# Editing a helical minibinder against a clostridial ATP-cone domain

Target sequence: MKVIKRDGKLQEFDLIKIKTSIHRASCDAMQPLNESDIENVAKSIEKGLKNYQKENIHSDIIQKFVLRELEKQGFKVVAEYYNQGKVNNKKESR

Starting binder: QGIDPEEAAKKMLMLNRAKFKQYRRTMKKLLKEARAKAKKSAEGRRDLREAKRDDRRSRRKFVAVDRALQAAANQ

Here is the predicted structure of the unmutated complex.
């Protein structure tokens, strides 16, 4: 499975990168998720993406899966920070 | 009594330090996974560098909050 970035480039799907981004968002919220929470959210996201059954998936769709899963597991504030990070860092993407 | 600003700051300091301990345990495991991936590809090495930068930024944020709460607790 590959990810279609907003610039059209293809990138390999990377669950570790998703976990790291979720952890960073939780730290920005000053509500760091523990290892178990991150693993549970990550497993559910991966399962949802596999059930989506597309060989190439736009990064925006992956973001929707991440946001929905964070909210479903009770991490609404983390989801808000995750979404803000994608919007606020367009220029230098760092 | 129950609304003493200095006592409230001391309680917040203890809570923030507990959050930082949890942060460190989680980040340690995530960095271990990222290092293993970095051995496999240039993309993995770039991702590890990004994770380390994020770790430094987060640590600075926890330290800044800790310093502010210490100052308030000493009022």
């Amino acid at each position: 499975m590959k990810v279609i970035k907003r610039d059209g480039k293809l990138q390999e799907f990377d669950l570790i990168k998703i976990k790291t981004s979720i952890h960073r968002a939780s730290c920005d919220a000053m509500q760091p998720l523990n290892e178990s929470d991150i693993e549970n959210v990550a497993k559910s996201i991966e399962k949802g993406l596999k059930n989506y059954q597309k060989e190439n998936i736009h990064s925006d769709i992956i973001q929707k899966f991440v946001l929905r899963e964070l909210e479903k597991q009770g991490f609404k504030v983390v989801a808000e920070y995750y979404n803000q990070g994608k919007v606020n860092n367009k220029k230098e993407s760092r | 009594q129950g609304i003493d600003p200095e006592e409230a700051a001391k309680k917040m300091l203890m809570l923030n330090r507990a959050k930082f301990k949890q942060y460190r345990r989680t980040m340690k495991k995530l960095l271990k996974e990222a290092r293993a991936k970095a051995k496999k590809s240039a993309e993995g090495r770039r991702d590890l560098r990004e994770a380390k930068r994020d770790d430094r930024r987060s640590r600075r944020k926890f330290v800044a909050v800790d310093r502010a709460l210490q100052a308030a607790a000493n009022q």

The target was an ATP-cone domain-containing protein from Clostridia, possibly just one domain of it. The site ran from a strand at target Gln11, along a helix bearing Lys17, His23 and Arg24, through a loop containing Met30 and Pro32, and into the next helix at Glu35. The 75-residue binder laid two helices across this surface.

All structures here were computed rather than measured, and every effect on binding was a judgement drawn from a prediction model's assessment of the interface. Each candidate was made from the best design so far, called the template.

## The loop and the strand edge

The first candidate had leucine in place of Lys19 and glutamate in place of Gln22. It was less likely to bind, by the model. Both original residues had hydrogen-bonded to the backbone of the target loop, at Met30 and Pro32 respectively. The variant could not be placed reliably, so the loss of those bonds was only a plausible cause.

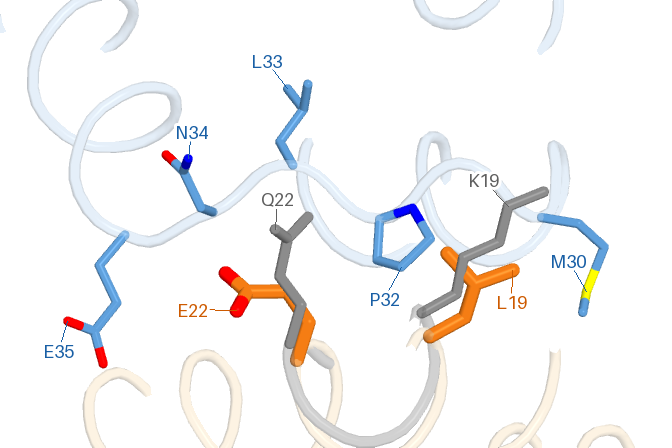
Leucine and glutamate in place of binder Lys19 and Gln22 near target Met30, Pro32 and Asn34, with old side chains gray, new ones orange and target residues blue. These views use one predicted model apiece and draw its polar contacts as dashes; the text counts only contacts that most of the models share.

With glutamine in place of both Glu43 and Asp47, the modelled interface improved. Binder Gln43 still lay against target Gln11, but its hydrogen bond moved to the backbone of Glu12. Position 47 gave up a salt bridge to target Lys17, gained a hydrogen bond to Thr20 and no longer held a negative charge beside Asp14. Relief of that repulsion may have helped, especially as binder Glu50 took over the salt bridge. This candidate became the template.

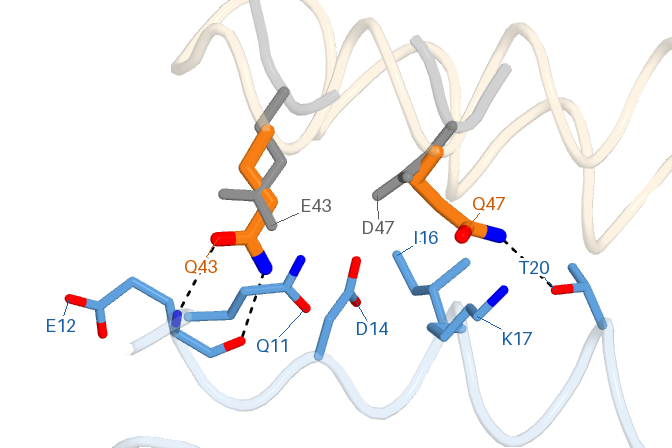
Glutamines in place of binder Glu43 and Asp47, with target Gln11, Glu12, Asp14, Lys17 and Thr20.

## The central helix and its flanks

Glutamine in place of Lys19, together with arginine in place of Leu30, brought a large predicted loss. The leucine had nestled against target Lys19, Thr20 and His23, where a long cation might be both crowded and repelled. No dependable complex emerged to confirm that.

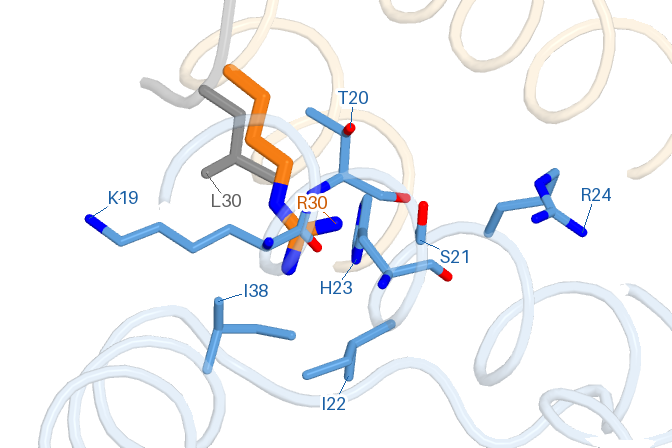
Arginine in place of binder Leu30, laid onto the template's pose beside target Lys19, Thr20 and His23.

The next candidate carried arginine in place of Lys19 and alanine in place of Glu50, and it underperformed in silico. The arginine still touched target Pro32 but missed the hydrogen bond to the Met30 backbone, while alanine could not maintain the salt bridge to target Lys17. Either loss could have mattered.

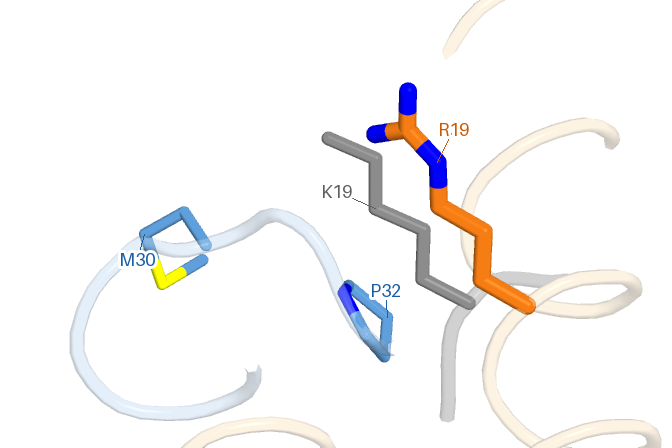
Arginine in place of binder Lys19, beside target Met30 and Pro32.

Valine in place of Gln22 and glutamate in place of Asp54 were together predicted to be harmless, and the template stayed as it was. Valine surrendered the backbone hydrogen bond but rested on target Pro32 and Asn34, and the longer acid kept the salt bridge to target Arg24. The hydrogen bond from position 22 therefore looked dispensable.

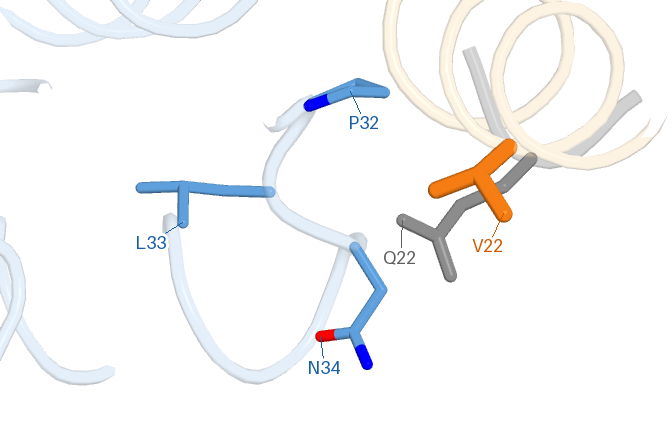
Valine in place of binder Gln22, with target Pro32, Leu33 and Asn34.

With isoleucine in place of Thr26 as the only edit, the modelled interface deteriorated sharply. The threonine had sat against target His23 and Glu35, hydrogen-bonding to the latter's backbone. Isoleucine is similarly branched but larger and has no hydroxyl, which probably explained why the binder found no convincing position.

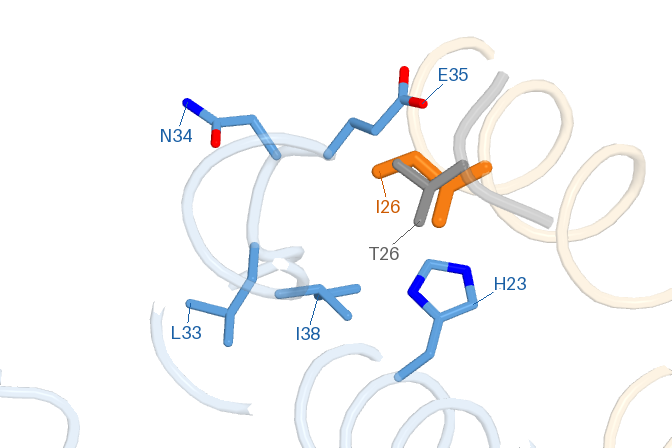
Isoleucine in place of binder Thr26, among target His23, Leu33 and Glu35.

A candidate with phenylalanine in place of both Glu33 and Ser58 was far less likely to bind, by the model. The glutamate had touched target Ile16 and paired with target Lys19, despite the nearby negative charge of Glu39, and the serine had met target Cys27. The lost salt bridge or the bulk of either ring could have been responsible, but the new placement was too uncertain to tell.

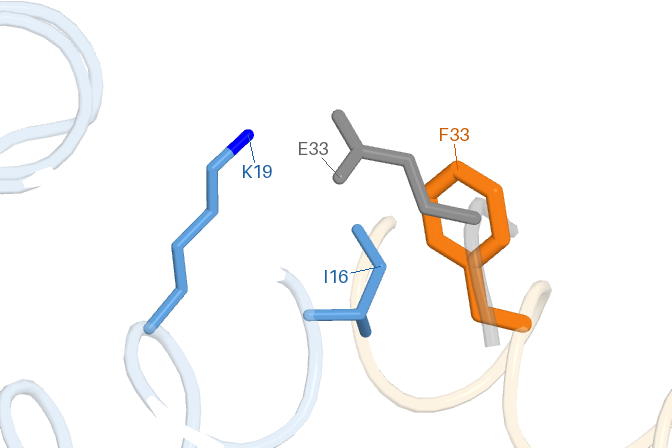
Phenylalanine in place of binder Glu33, near target Ile16 and Lys19.

Lysine in place of Tyr23, with alanine in place of Lys61, was predicted to be very harmful. The tyrosine had covered target His23 and Cys27, while binder Lys61 had reached target Met30 and the backbone of Asp28. The variant's position was unresolved, perhaps because both binder helices lost support at once.

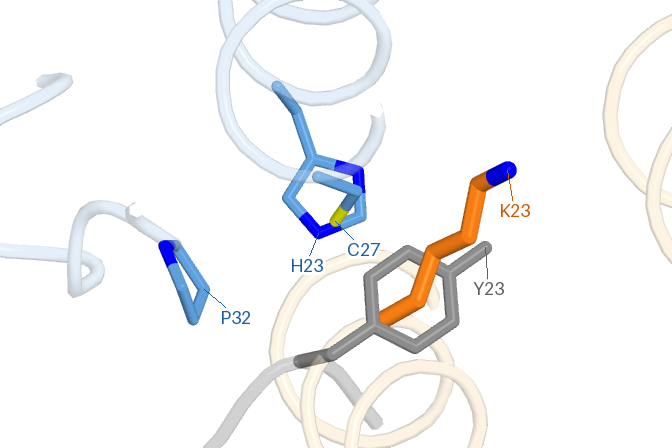
Lysine in place of binder Tyr23, with target His23, Cys27 and Pro32.

Next came glutamine in place of Leu30 and tyrosine in place of Glu50, a pair that underperformed badly in silico. The edits removed a hydrophobic side chain from the target's central helix and the acid that paired with target Lys17. Without a trustworthy structure, this candidate alone did not show which counted more.

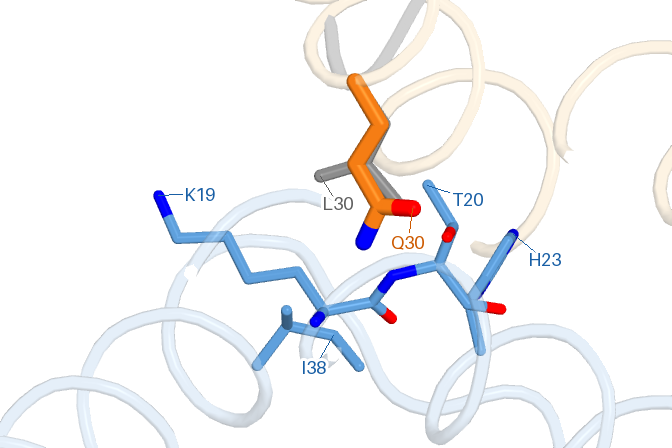
Glutamine in place of binder Leu30 in the double variant, laid onto the template's pose near target Lys19, Thr20 and His23.

Glutamine in place of Leu30 was then tried alone and gave a large predicted loss. Again the binder had no settled position, so this edit was damaging without any change at Glu50. The patch formed by target Lys19, Thr20 and His23 apparently needed a nonpolar partner. Although those residues are polar, their methylene, methyl and ring surfaces can make a good seat for leucine.

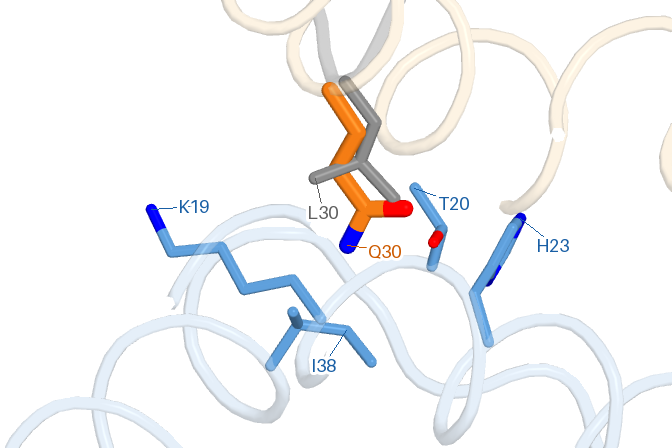
Glutamine alone in place of binder Leu30, laid onto the template's pose near target Lys19, Thr20, His23 and Ile38.

## Around the Met30 loop

Histidine in place of Asn16 and glutamine in place of Lys19 left the prediction essentially unchanged, and neither was kept. Position 16 only grazed target Met30 before and after. The glutamine reproduced both the hydrogen bond to that residue's backbone and the contact with target Pro32. In hindsight, this pointed to binder Arg30 as the problem when it had accompanied Gln19.

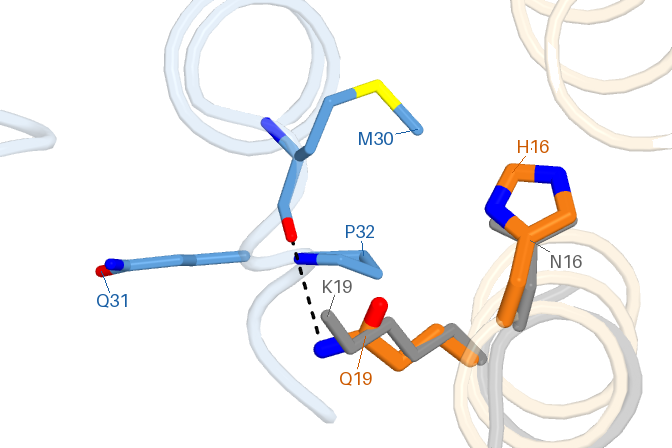
Histidine and glutamine in place of binder Asn16 and Lys19, with target Met30, Gln31 and Pro32.

With methionine in place of Lys19 and aspartate in place of Gln47, the modelled interface deteriorated severely. Methionine's side chain could not donate a hydrogen bond to the target Met30 backbone, and aspartate restored a negative charge at a position near target Asp14. Both explanations remained inferences, since the complex was poorly defined.

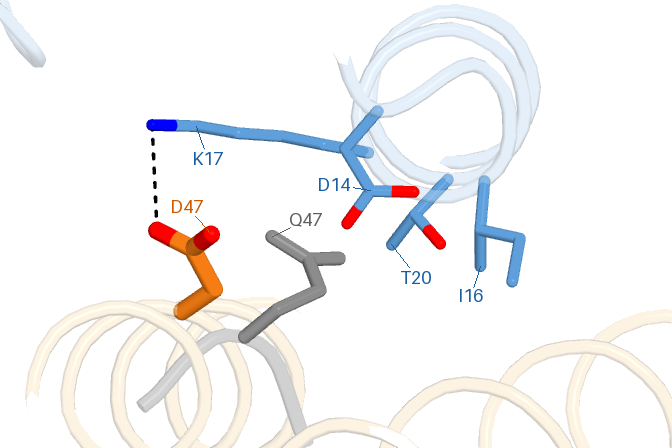
Aspartate in place of binder Gln47, near target Asp14, Lys17 and Thr20.

A candidate with arginine in place of Gln22 outperformed the template in silico and replaced it. The hydrogen bond to the target Pro32 backbone disappeared, and the arginine lay along target Leu33 as well as Asn34. No new salt bridge appeared, so the gain may have come from the way the long side chain fitted the loop.

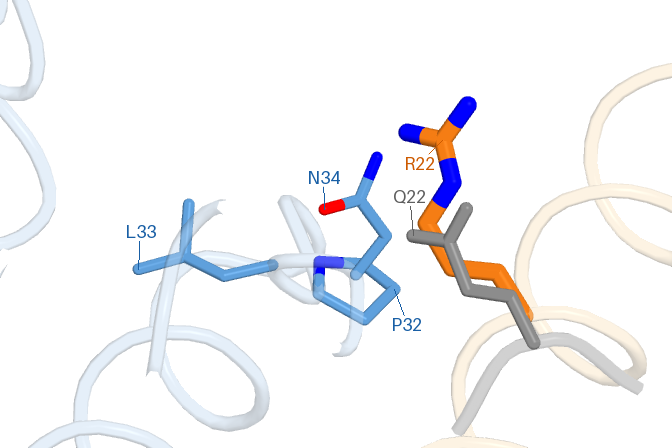
Arginine in place of binder Gln22, beside target Pro32, Leu33 and Asn34.

Asparagine in place of Lys19, combined with arginine in place of Tyr23, was predicted to be strongly harmful. Asparagine may have been too short to reach the target Met30 backbone, and the aromatic ring over target His23, Cys27 and Pro32 was gone too. The model offered no firm arrangement to distinguish these effects.

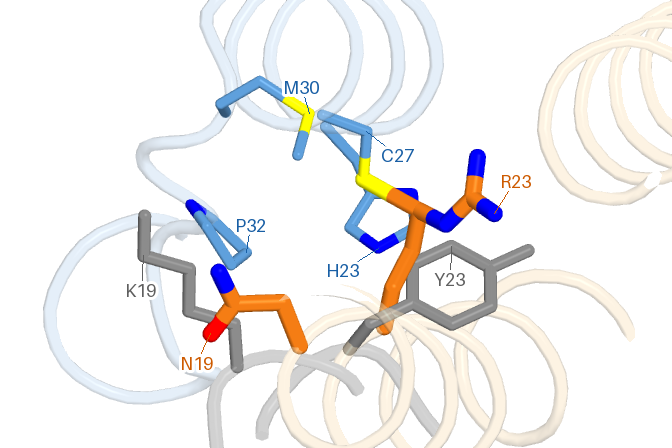
Asparagine and arginine in place of binder Lys19 and Tyr23, with target His23, Cys27, Met30 and Pro32.

Histidine in place of Asn16, combined with arginine in place of Tyr23, produced a large predicted gain, and both edits entered the template. Binder Arg23 kept the contacts with target Cys27 and Pro32, and its backbone hydrogen-bonded to target His23. Binder His16 made no consistent contact. That made the arginine the likelier contributor, though neither edit was isolated and the contacts did not explain so large a gain. The result also cast suspicion on Asn19 in the preceding candidate.

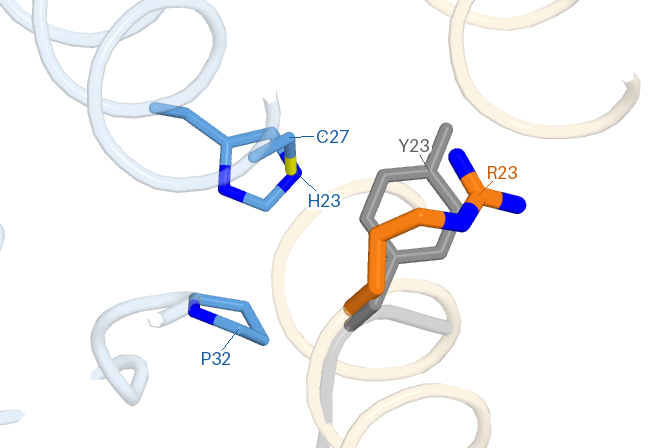
Arginine in place of binder Tyr23, with target His23, Cys27 and Pro32.

## The two ends of the site

Glycine in place of Arg25 and leucine in place of Phe62 made the design much less likely to bind, by the model. The arginine had leaned on target Glu35, and the phenylalanine had spanned target Cys27, Met30 and Pro32. Glycine may have loosened the binder's first helix, or leucine may have underfilled that hydrophobic patch, but the variant's geometry was too doubtful to decide.

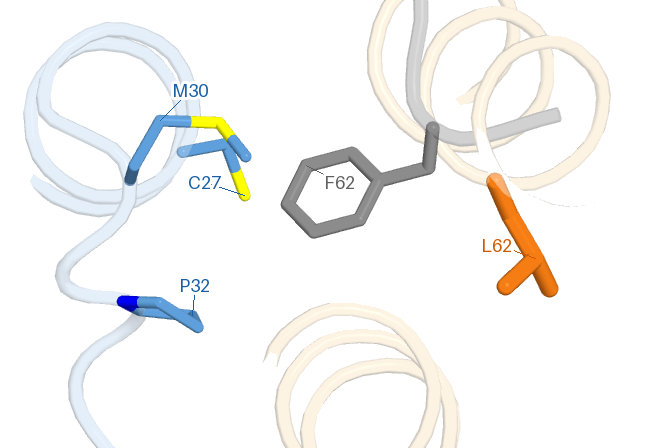
Leucine in place of binder Phe62, near target Cys27, Met30 and Pro32.

Arginine in place of Gln47 was predicted to be neutral and was not carried forward. In this template the glutamine touched only target Asp14. Arginine formed a salt bridge with that residue and a hydrogen bond to target Gln11, but it also brought positive charge close to target Lys17, which may have cancelled the benefit.

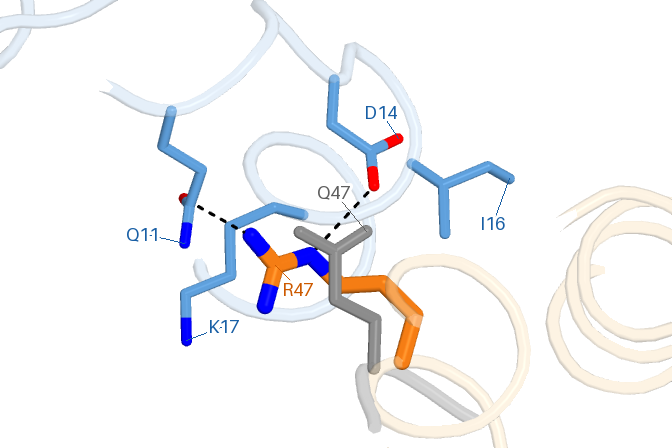
Arginine in place of binder Gln47, among target Gln11, Asp14 and Lys17.

## The whole interface

The best design overall: QGIDPEEAAKKMLMLHRAKFKRRRRTMKKLLKEARAKAKKSAQGRRQLREAKRDDRRSRRKFVAVDRALQAAANQ

It carried histidine in place of Asn16, arginine in place of both Gln22 and Tyr23, and glutamine in place of both Glu43 and Asp47. It far outperformed the starting binder in silico, and its interface was predicted with confidence.

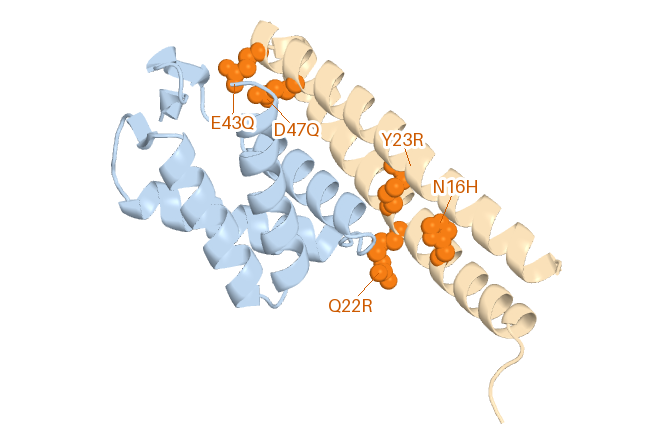
The final complex, with the target pale blue, the binder pale orange and side chains that differ from the start as orange spheres.

At the centre of the site, the predictions favored a small hydrogen-bonding threonine at binder position 26 and a nonpolar leucine at 30, both against target His23. Single edits argued against a bulkier, nonpolar residue at the first and a polar one at the second. Along the target loop, they favored arginine at binder position 22, arginine at 23 in the company of His16, and a donor at 19 able to bond to the target Met30 backbone, as lysine and glutamine did.

Near the strand, the model preferred neutral amides to the pair of acids at binder positions 43 and 47, and a positive charge at 47 added nothing. Paired edits suggested, less firmly, keeping binder Glu33 and Glu50 opposite the target's lysines and an aromatic ring at 62 over target Cys27, Met30 and Pro32. With the same caution, they argued against bulky rings at binder positions 33 and 58 and against glycine within the first helix.